The target is the bacterial medium/long-chain acyl-CoA thioesterase YigI.

Target sequence: MDSAVSDELKRLFDRAPFIVDLGIRLDSLGHGECTTVLPLQPRHLQQDGYVHAGVQATMADHTAGAAAATLLQAGRIVLTVEFKINLLRAAKGERLICRSKVLKAGRQFTVVESEIFCAASEAEQLVSKTTATMAMVAPQNG

Starting minibinder sequence: SAAARRLRILIDALQEEHDSTDFNSDEDVAFARFLLDVLRSLRAAFAAANGEGDPDSVELAARLQSIEAEFERRVGEYRQ

Backbone model:
């Protein structure tokens, strides 16, 4: 991947207010791939002390969008069409790791898979899996 | 509305994808079948959210239904 593209995607993570507020950090980028990490804090927890499903959905969507963005043609942006998240295990630990990869790159639409692992110490477990459909479109003025 | 503008962008992208699809290609038709499921989900969700007869909603629903029908026709004509 071009270092200029990598730097651009890193800046978008640093400048996305919701992502910054949650603390989701870019770990790595590849061709159609992105890994992010979230060090867990009390504000990420739902009322029973597990990681809120909304935190996982946000992380999965954003990481999937970044994975798709590594395949963008100049002058285009990624827009989430839909995603489905399956919550597979209760998430409790020290951090989340999201690994996203493009499954199919169409001309206007890209399908991405995000897997979120909850990690503590040396162990990590898959806690959710998302399939996302992204539209690769020209930005709108306005 | 912002929701209507977003849906217009998606509808335009779906139309462009349809127009660029080779409906004689196994791979392209398989992806078109996947997108048809996405279209059906979008139409169902949009219908559930918009029961009021707002002019923008009526136009967008008609466009979405038209694209869905064309995808269905083209995919259904493919022999595999």
């Amino acid at each position: 991947m071009d270092s200029a593209v990598s730097d651009e995607l890193k800046r978008l993570f640093d400048r996305a207010p919701f992502i910054v507020d949650l603390g989701i950090r870019l770990d790595s980028l590849g061709h159609g791939e992105c890994t992010t990490v979230l060090p867990l804090q009390p504000r990420h927890l739902q009322q029973d002390g597990y990681v809120h499903a909304g935190v996982q959905a946000t992380m999965a969507d954003h990481t999937a969008g970044a994975a798709a963005a590594t395949l963008l043609q100049a002058g285009r942006i990624v827009l989430t069409v839909e995603f489905k998240i399956n919550l597979l295990r209760a998430a409790k630990g020290e951090r989340l790791i999201c690994r996203s990869k493009v499954l199919k790159a169409g001309r206007q639409f890209t399908v991405v898979e995000s897997e979120i692992f909850c990690a503590a110490s040396e162990a990590e477990q898959l806690v959710s899996k998302t399939t996302a459909t992204m539209a690769m479109v020209a930005p709108q003025n306005g | 509305s912002a929701a209507a503008r977003r849906l217009r962008i998606l509808i335009d992208a779906l139309q462009e994808e349809h127009d660029s699809t080779d409906f004689n290609s196994d791979e392209d038709v398989a992806f078109a079948r996947f997108l048809l499921d996405v279209l059906r989900s979008l139409r169902a969700a949009f219908a559930a959210a918009n029961g009021e007869g707002d002019p923008d909603s009526v136009e967008l629903a008609a466009r979405l239904q038209s694209i869905e029908a064309e995808f269905e026709r083209r995919v259904g004509e493919y022999r595999q």

All structures here are computed, and every change in binding is a prediction rather than a measurement.

The first design carries Glu16→Asn in binder helix 1, and predicted affinity holds level with the starting sequence, which remains the reference. Both side chains rest against target Gln108, suggesting that this contact needs neither the charge nor the extra length of glutamate.

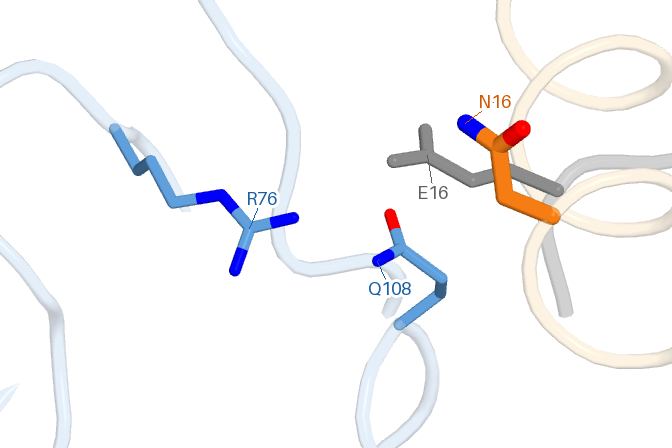
Glu16→Asn beside target Arg76 and Gln108, with the old side chain gray, the new one orange and target residues blue. Throughout, dashed lines are the polar contacts of just the one model drawn; the discussion ignores those that don't recur across predictions.

Ala13→Trp, also in helix 1, is predicted to be harmful. The alanine methyl group sits against target Phe109, whereas the tryptophan variant cannot be placed reliably. There is probably too little room for an indole ring, and Ala13 stays.

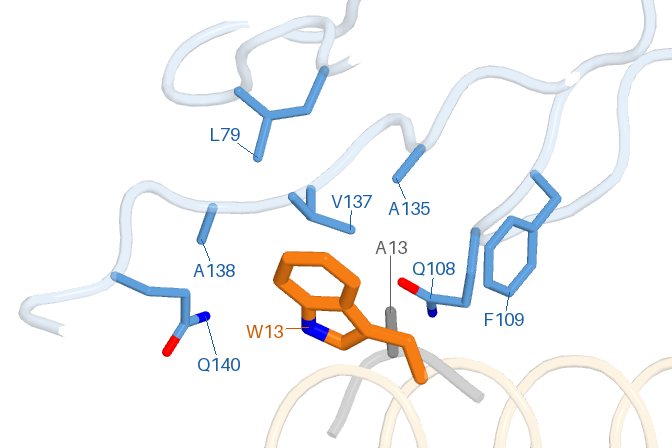
Ala13→Trp among target residues including Gln108, Phe109 and Val137.

With Ile9→Met in helix 1, predicted affinity is essentially unchanged. Methionine keeps isoleucine's contacts with target Val137 and Gln140 and also reaches Pro139, while binder Ser20 gains a backbone hydrogen bond to target Arg107. The added contacts bring no evident benefit, so the reference keeps isoleucine.

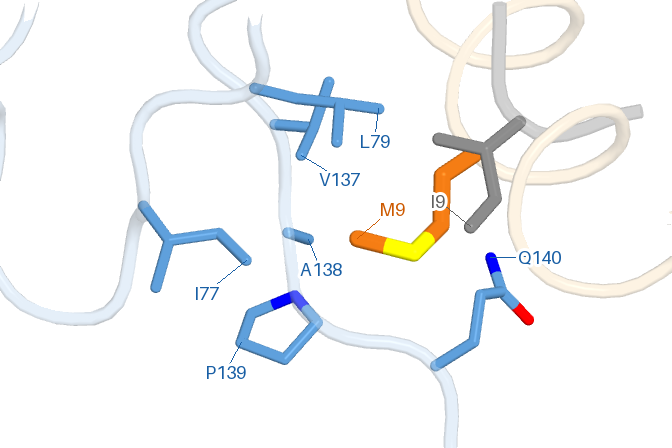
Ile9→Met near target Val137, Pro139 and Gln140.

Val38→Leu, in helix 2, is predicted to be harmless but no improvement, and is not adopted. Valine lies against target Glu82, and the longer leucine touches the neighbouring Val81 as well. This spot on the target strand appears to tolerate a somewhat larger aliphatic group.

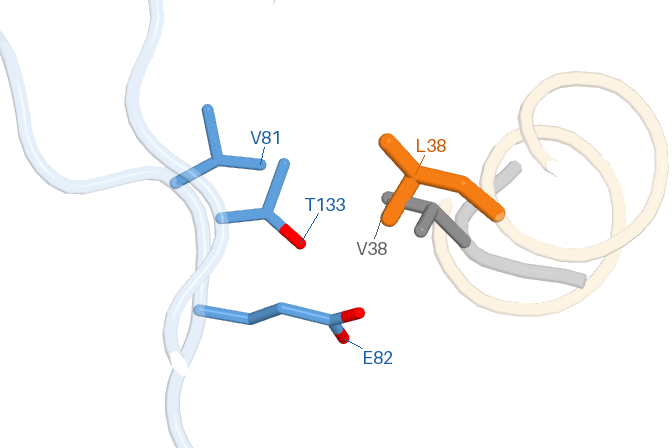
Val38→Leu with target Val81, Glu82 and Thr133.

The next design has Glu17→Arg in helix 1, and predicted affinity falls sharply. Glutamate hydrogen-bonds to the backbone of target Gln108 and lies against that residue and Phe109; with arginine, the binding arrangement becomes uncertain. A carboxylate can accept hydrogen bonds from backbone NH groups, a role the longer, positive arginine is unlikely to fill. Glu17 stays.

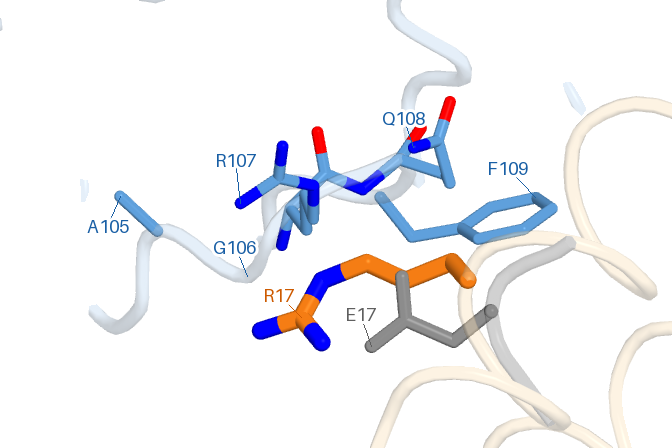
Glu17→Arg laid onto the reference's pose, beside the target segment from Ala105 to Phe109.

Leu60→Phe, in helix 3, is predicted to be very helpful, and this design becomes the reference. Neither residue makes lasting contact with the target. Elsewhere, binder Arg6 gains a hydrogen bond to the backbone of target Val81, and binder Glu17 gains one to the backbone of target Phe109, plus contact with Gly106. Binder Phe31 loses touch with target Val111. Direct contacts do not explain the gain; the larger ring may adjust how helix 3 supports the binding helices.

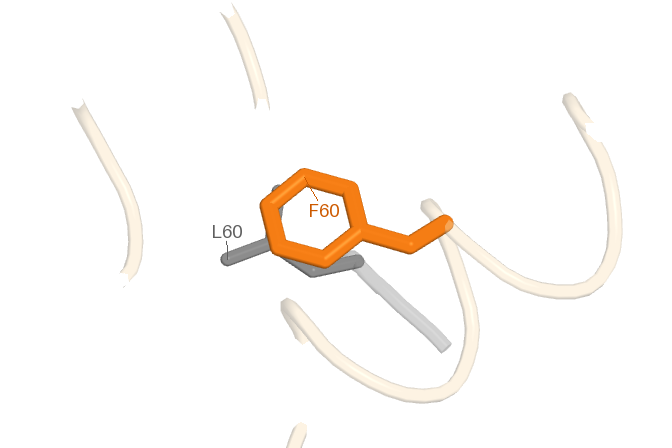
Leu60→Phe in the binder, with no target residue close enough to be drawn.

On the Phe60 background, Ile9→Tyr leaves predicted affinity about where it was and is set aside. This helix 1 position trades contact with target Gln140 for Val137. Binder Glu27 now touches target Lys104 and binder Asp28 forms a salt bridge with it, while binder Leu14 and Leu39 lose contact with target Phe109. As with methionine, position 9 seems permissive.

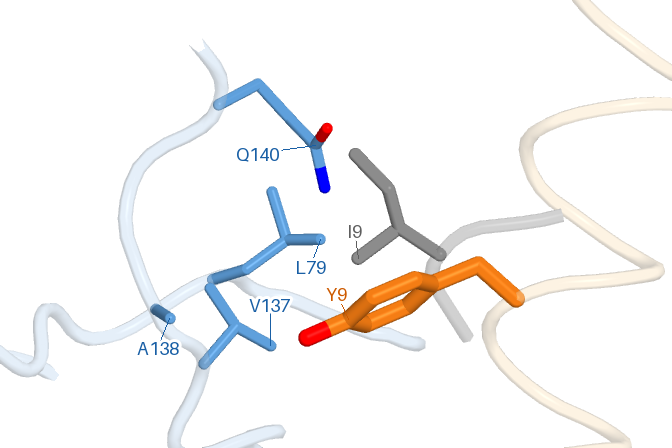
Ile9→Tyr near target Leu79, Val137, Ala138 and Gln140.

Val38→Ala in helix 2 lowers predicted affinity. Alanine only grazes target Glu82, where valine makes proper contact, and binder Arg6 loses its bond to the backbone of target Val81. Taken with the neutral leucine result, this suggests that the position needs enough bulk to reach the strand. Valine is retained.

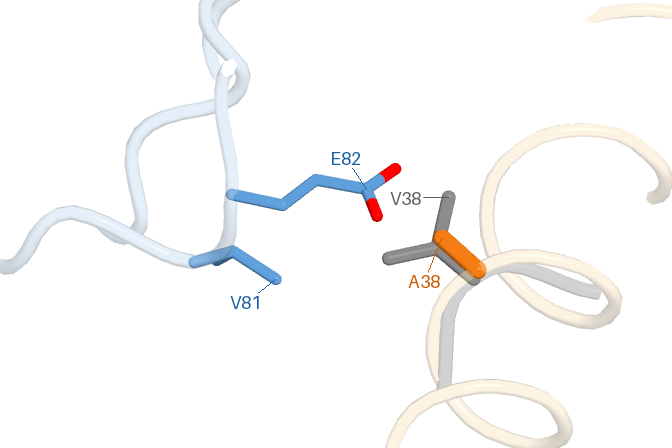
Val38→Ala opposite target Val81 and Glu82.

Phe34→His in helix 2 raises predicted affinity. Phenylalanine leans on target Val111, whereas histidine hydrogen-bonds to target Thr133, so a polar ring plausibly suits this hydroxyl-bearing patch better. Binder Asp28 also gains a salt bridge with target Lys104, and binder Phe31 regains target Val111, although binder Arg6 gives up its bond to target Val81. The reference now carries both His34 and Phe60.

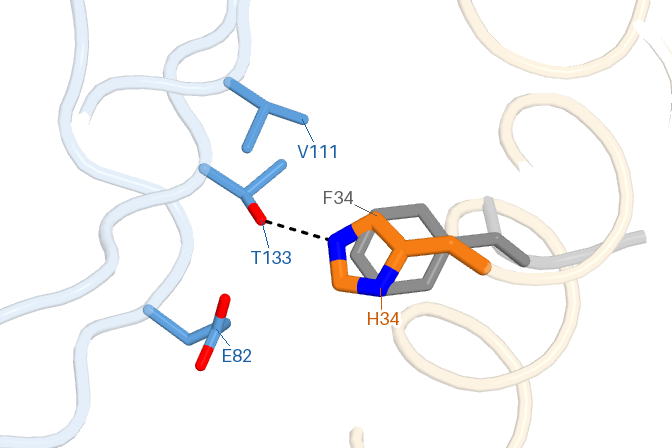
Phe34→His facing target Glu82, Val111 and Thr133.

At the same position, His34→Gln is predicted to be harmful. The hydrogen bond to target Thr133 disappears, and glutamine merely brushes that residue and Val111. A new bond from binder Arg5 to the backbone of target Gly142 does not compensate. Polarity alone seems insufficient: histidine, which stays, may hold its bonding atoms in place better than a flexible amide can.

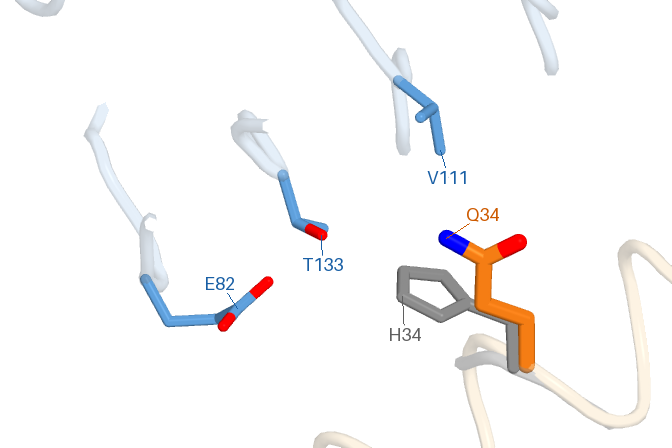
His34→Gln with target Glu82, Val111 and Thr133.

When helix 2 takes Asp28→Tyr, predicted affinity falls. Tyrosine still lies against target Lys104, but its neutral ring cannot reproduce aspartate's salt bridge. Charge pairing appears to be worth more here than added surface, and the reference keeps Asp28.

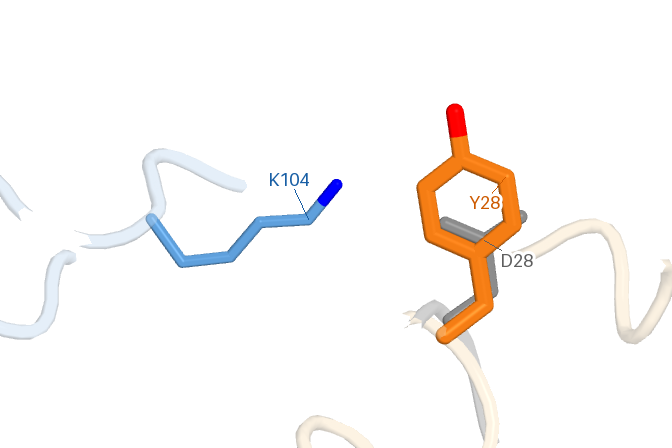
Asp28→Tyr beside target Lys104.

Leu35→Trp, further along helix 2, is predicted to be very harmful and is dropped. Leucine nestles against target Phe109, while the tryptophan design yields no dependable bound structure. Several binder side chains already gather around that target ring, so crowding is a likely cause.

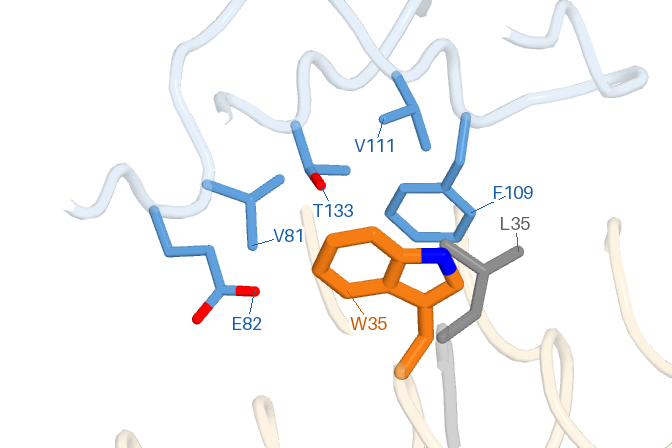
Leu35→Trp among target residues including Val81, Phe109 and Val111.

The substitution Leu35→Phe also sends predicted affinity steeply down. Leucine's contact with target Phe109 again gives way to a complex that cannot be modelled with confidence. Since both aromatic replacements fare badly, the site probably depends on leucine's size and branched shape as well as its hydrophobicity. Leu35 remains.

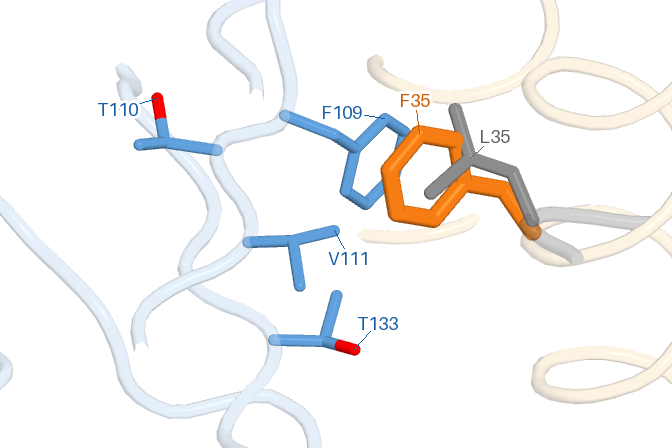
Leu35→Phe near target Phe109, Thr110, Val111 and Thr133.

In helix 1, Leu14→Trp produces a large fall in predicted affinity. Both side chains only skim target Phe109, and the one other change is a new contact between binder Glu17 and target Arg107. The contacts leave the loss unexplained, though tryptophan might disturb the binder's own packing. The reference is unchanged.

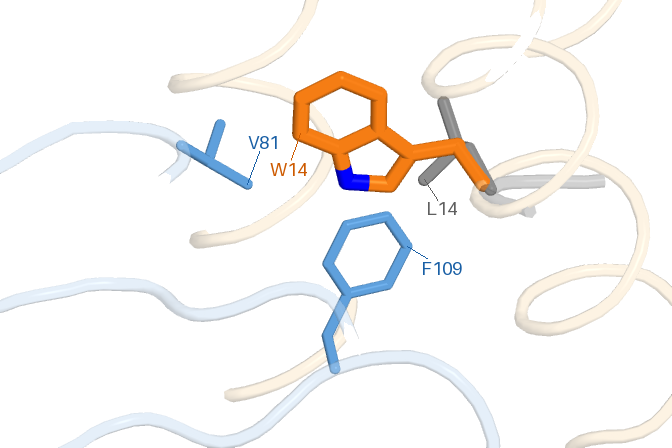
Leu14→Trp with target Val81 and Phe109.

Glu17→Met in helix 1 is predicted to be strongly harmful. In the reference, glutamate hydrogen-bonds to the backbone of target Arg107, Gln108 and Phe109 and also touches Gly106. Methionine still rests on target Gln108 and Phe109 but makes none of those bonds. Among other shifts, binder Asp28 loses its salt bridge and binder His34 gains a bond to target Glu82. Losing the hold on the backbone is the likeliest cost, and glutamate stays.

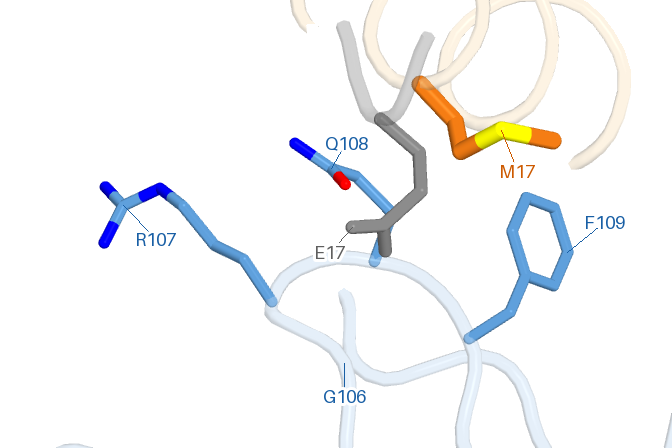
Glu17→Met beside target Gly106, Arg107, Gln108 and Phe109.

With Glu17→Tyr, predicted affinity again falls far below the reference. Tyrosine contacts target Gln108 and Phe109 without bonding to their backbone. Binder Ser20 gains a hydrogen bond to target Gln108 as binder Glu16 loses one, among other rearrangements. Positive, nonpolar and aromatic replacements all do poorly, which points to the carboxylate as the group this loop needs.

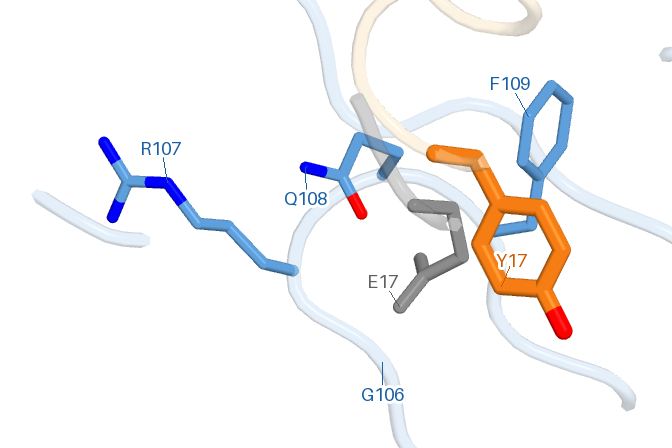
Glu17→Tyr alongside the target segment from Gly106 to Phe109.

The best design overall carries Leu60→Phe and Phe34→His. Its predicted affinity is far above that of the start, and its interface is modelled with confidence.

Final sequence: SAAARRLRILIDALQEEHDSTDFNSDEDVAFARHLLDVLRSLRAAFAAANGEGDPDSVEFAARLQSIEAEFERRVGEYRQ

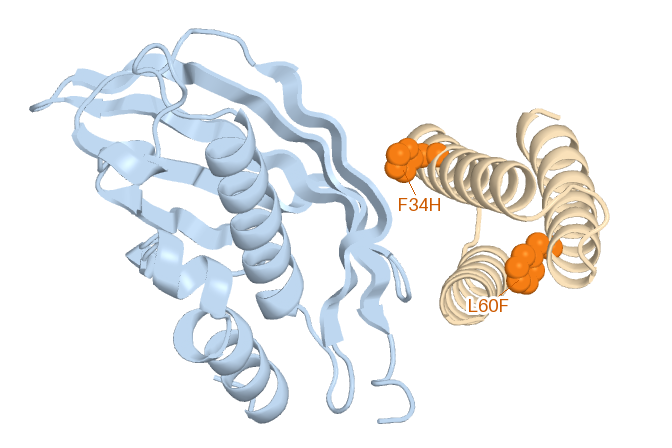
The whole final complex, with the target pale blue, the binder pale orange, and binder His34 and Phe60 as orange spheres.

The predictions favor a binder that grips the target backbone from Arg107 to Phe109 with a glutamate at position 17 and surrounds target Phe109 with closely fitting nonpolar side chains: a small Ala13, an aromatic Phe31, and aliphatic Leu35 and Leu39. On the target's strands, they favor histidine at binder position 34 to bond with target Thr133, an acid at 28 to pair with target Lys104, and valine or leucine at 38 to reach target Glu82. Binder Arg6 adds a bond to the backbone of target Thr80, though it, Phe31 and Leu39 are untested by substitution. Away from the interface, phenylalanine is strongly preferred to leucine at binder position 60.

Binder positions 9 and 16 tolerate the alternatives tried. The changes predicted to weaken binding, and so best avoided, are tryptophan at 13 or 14, aromatic rings at 35, alanine at 38, and substitutions that remove the polar bonds made by positions 17, 28 and 34.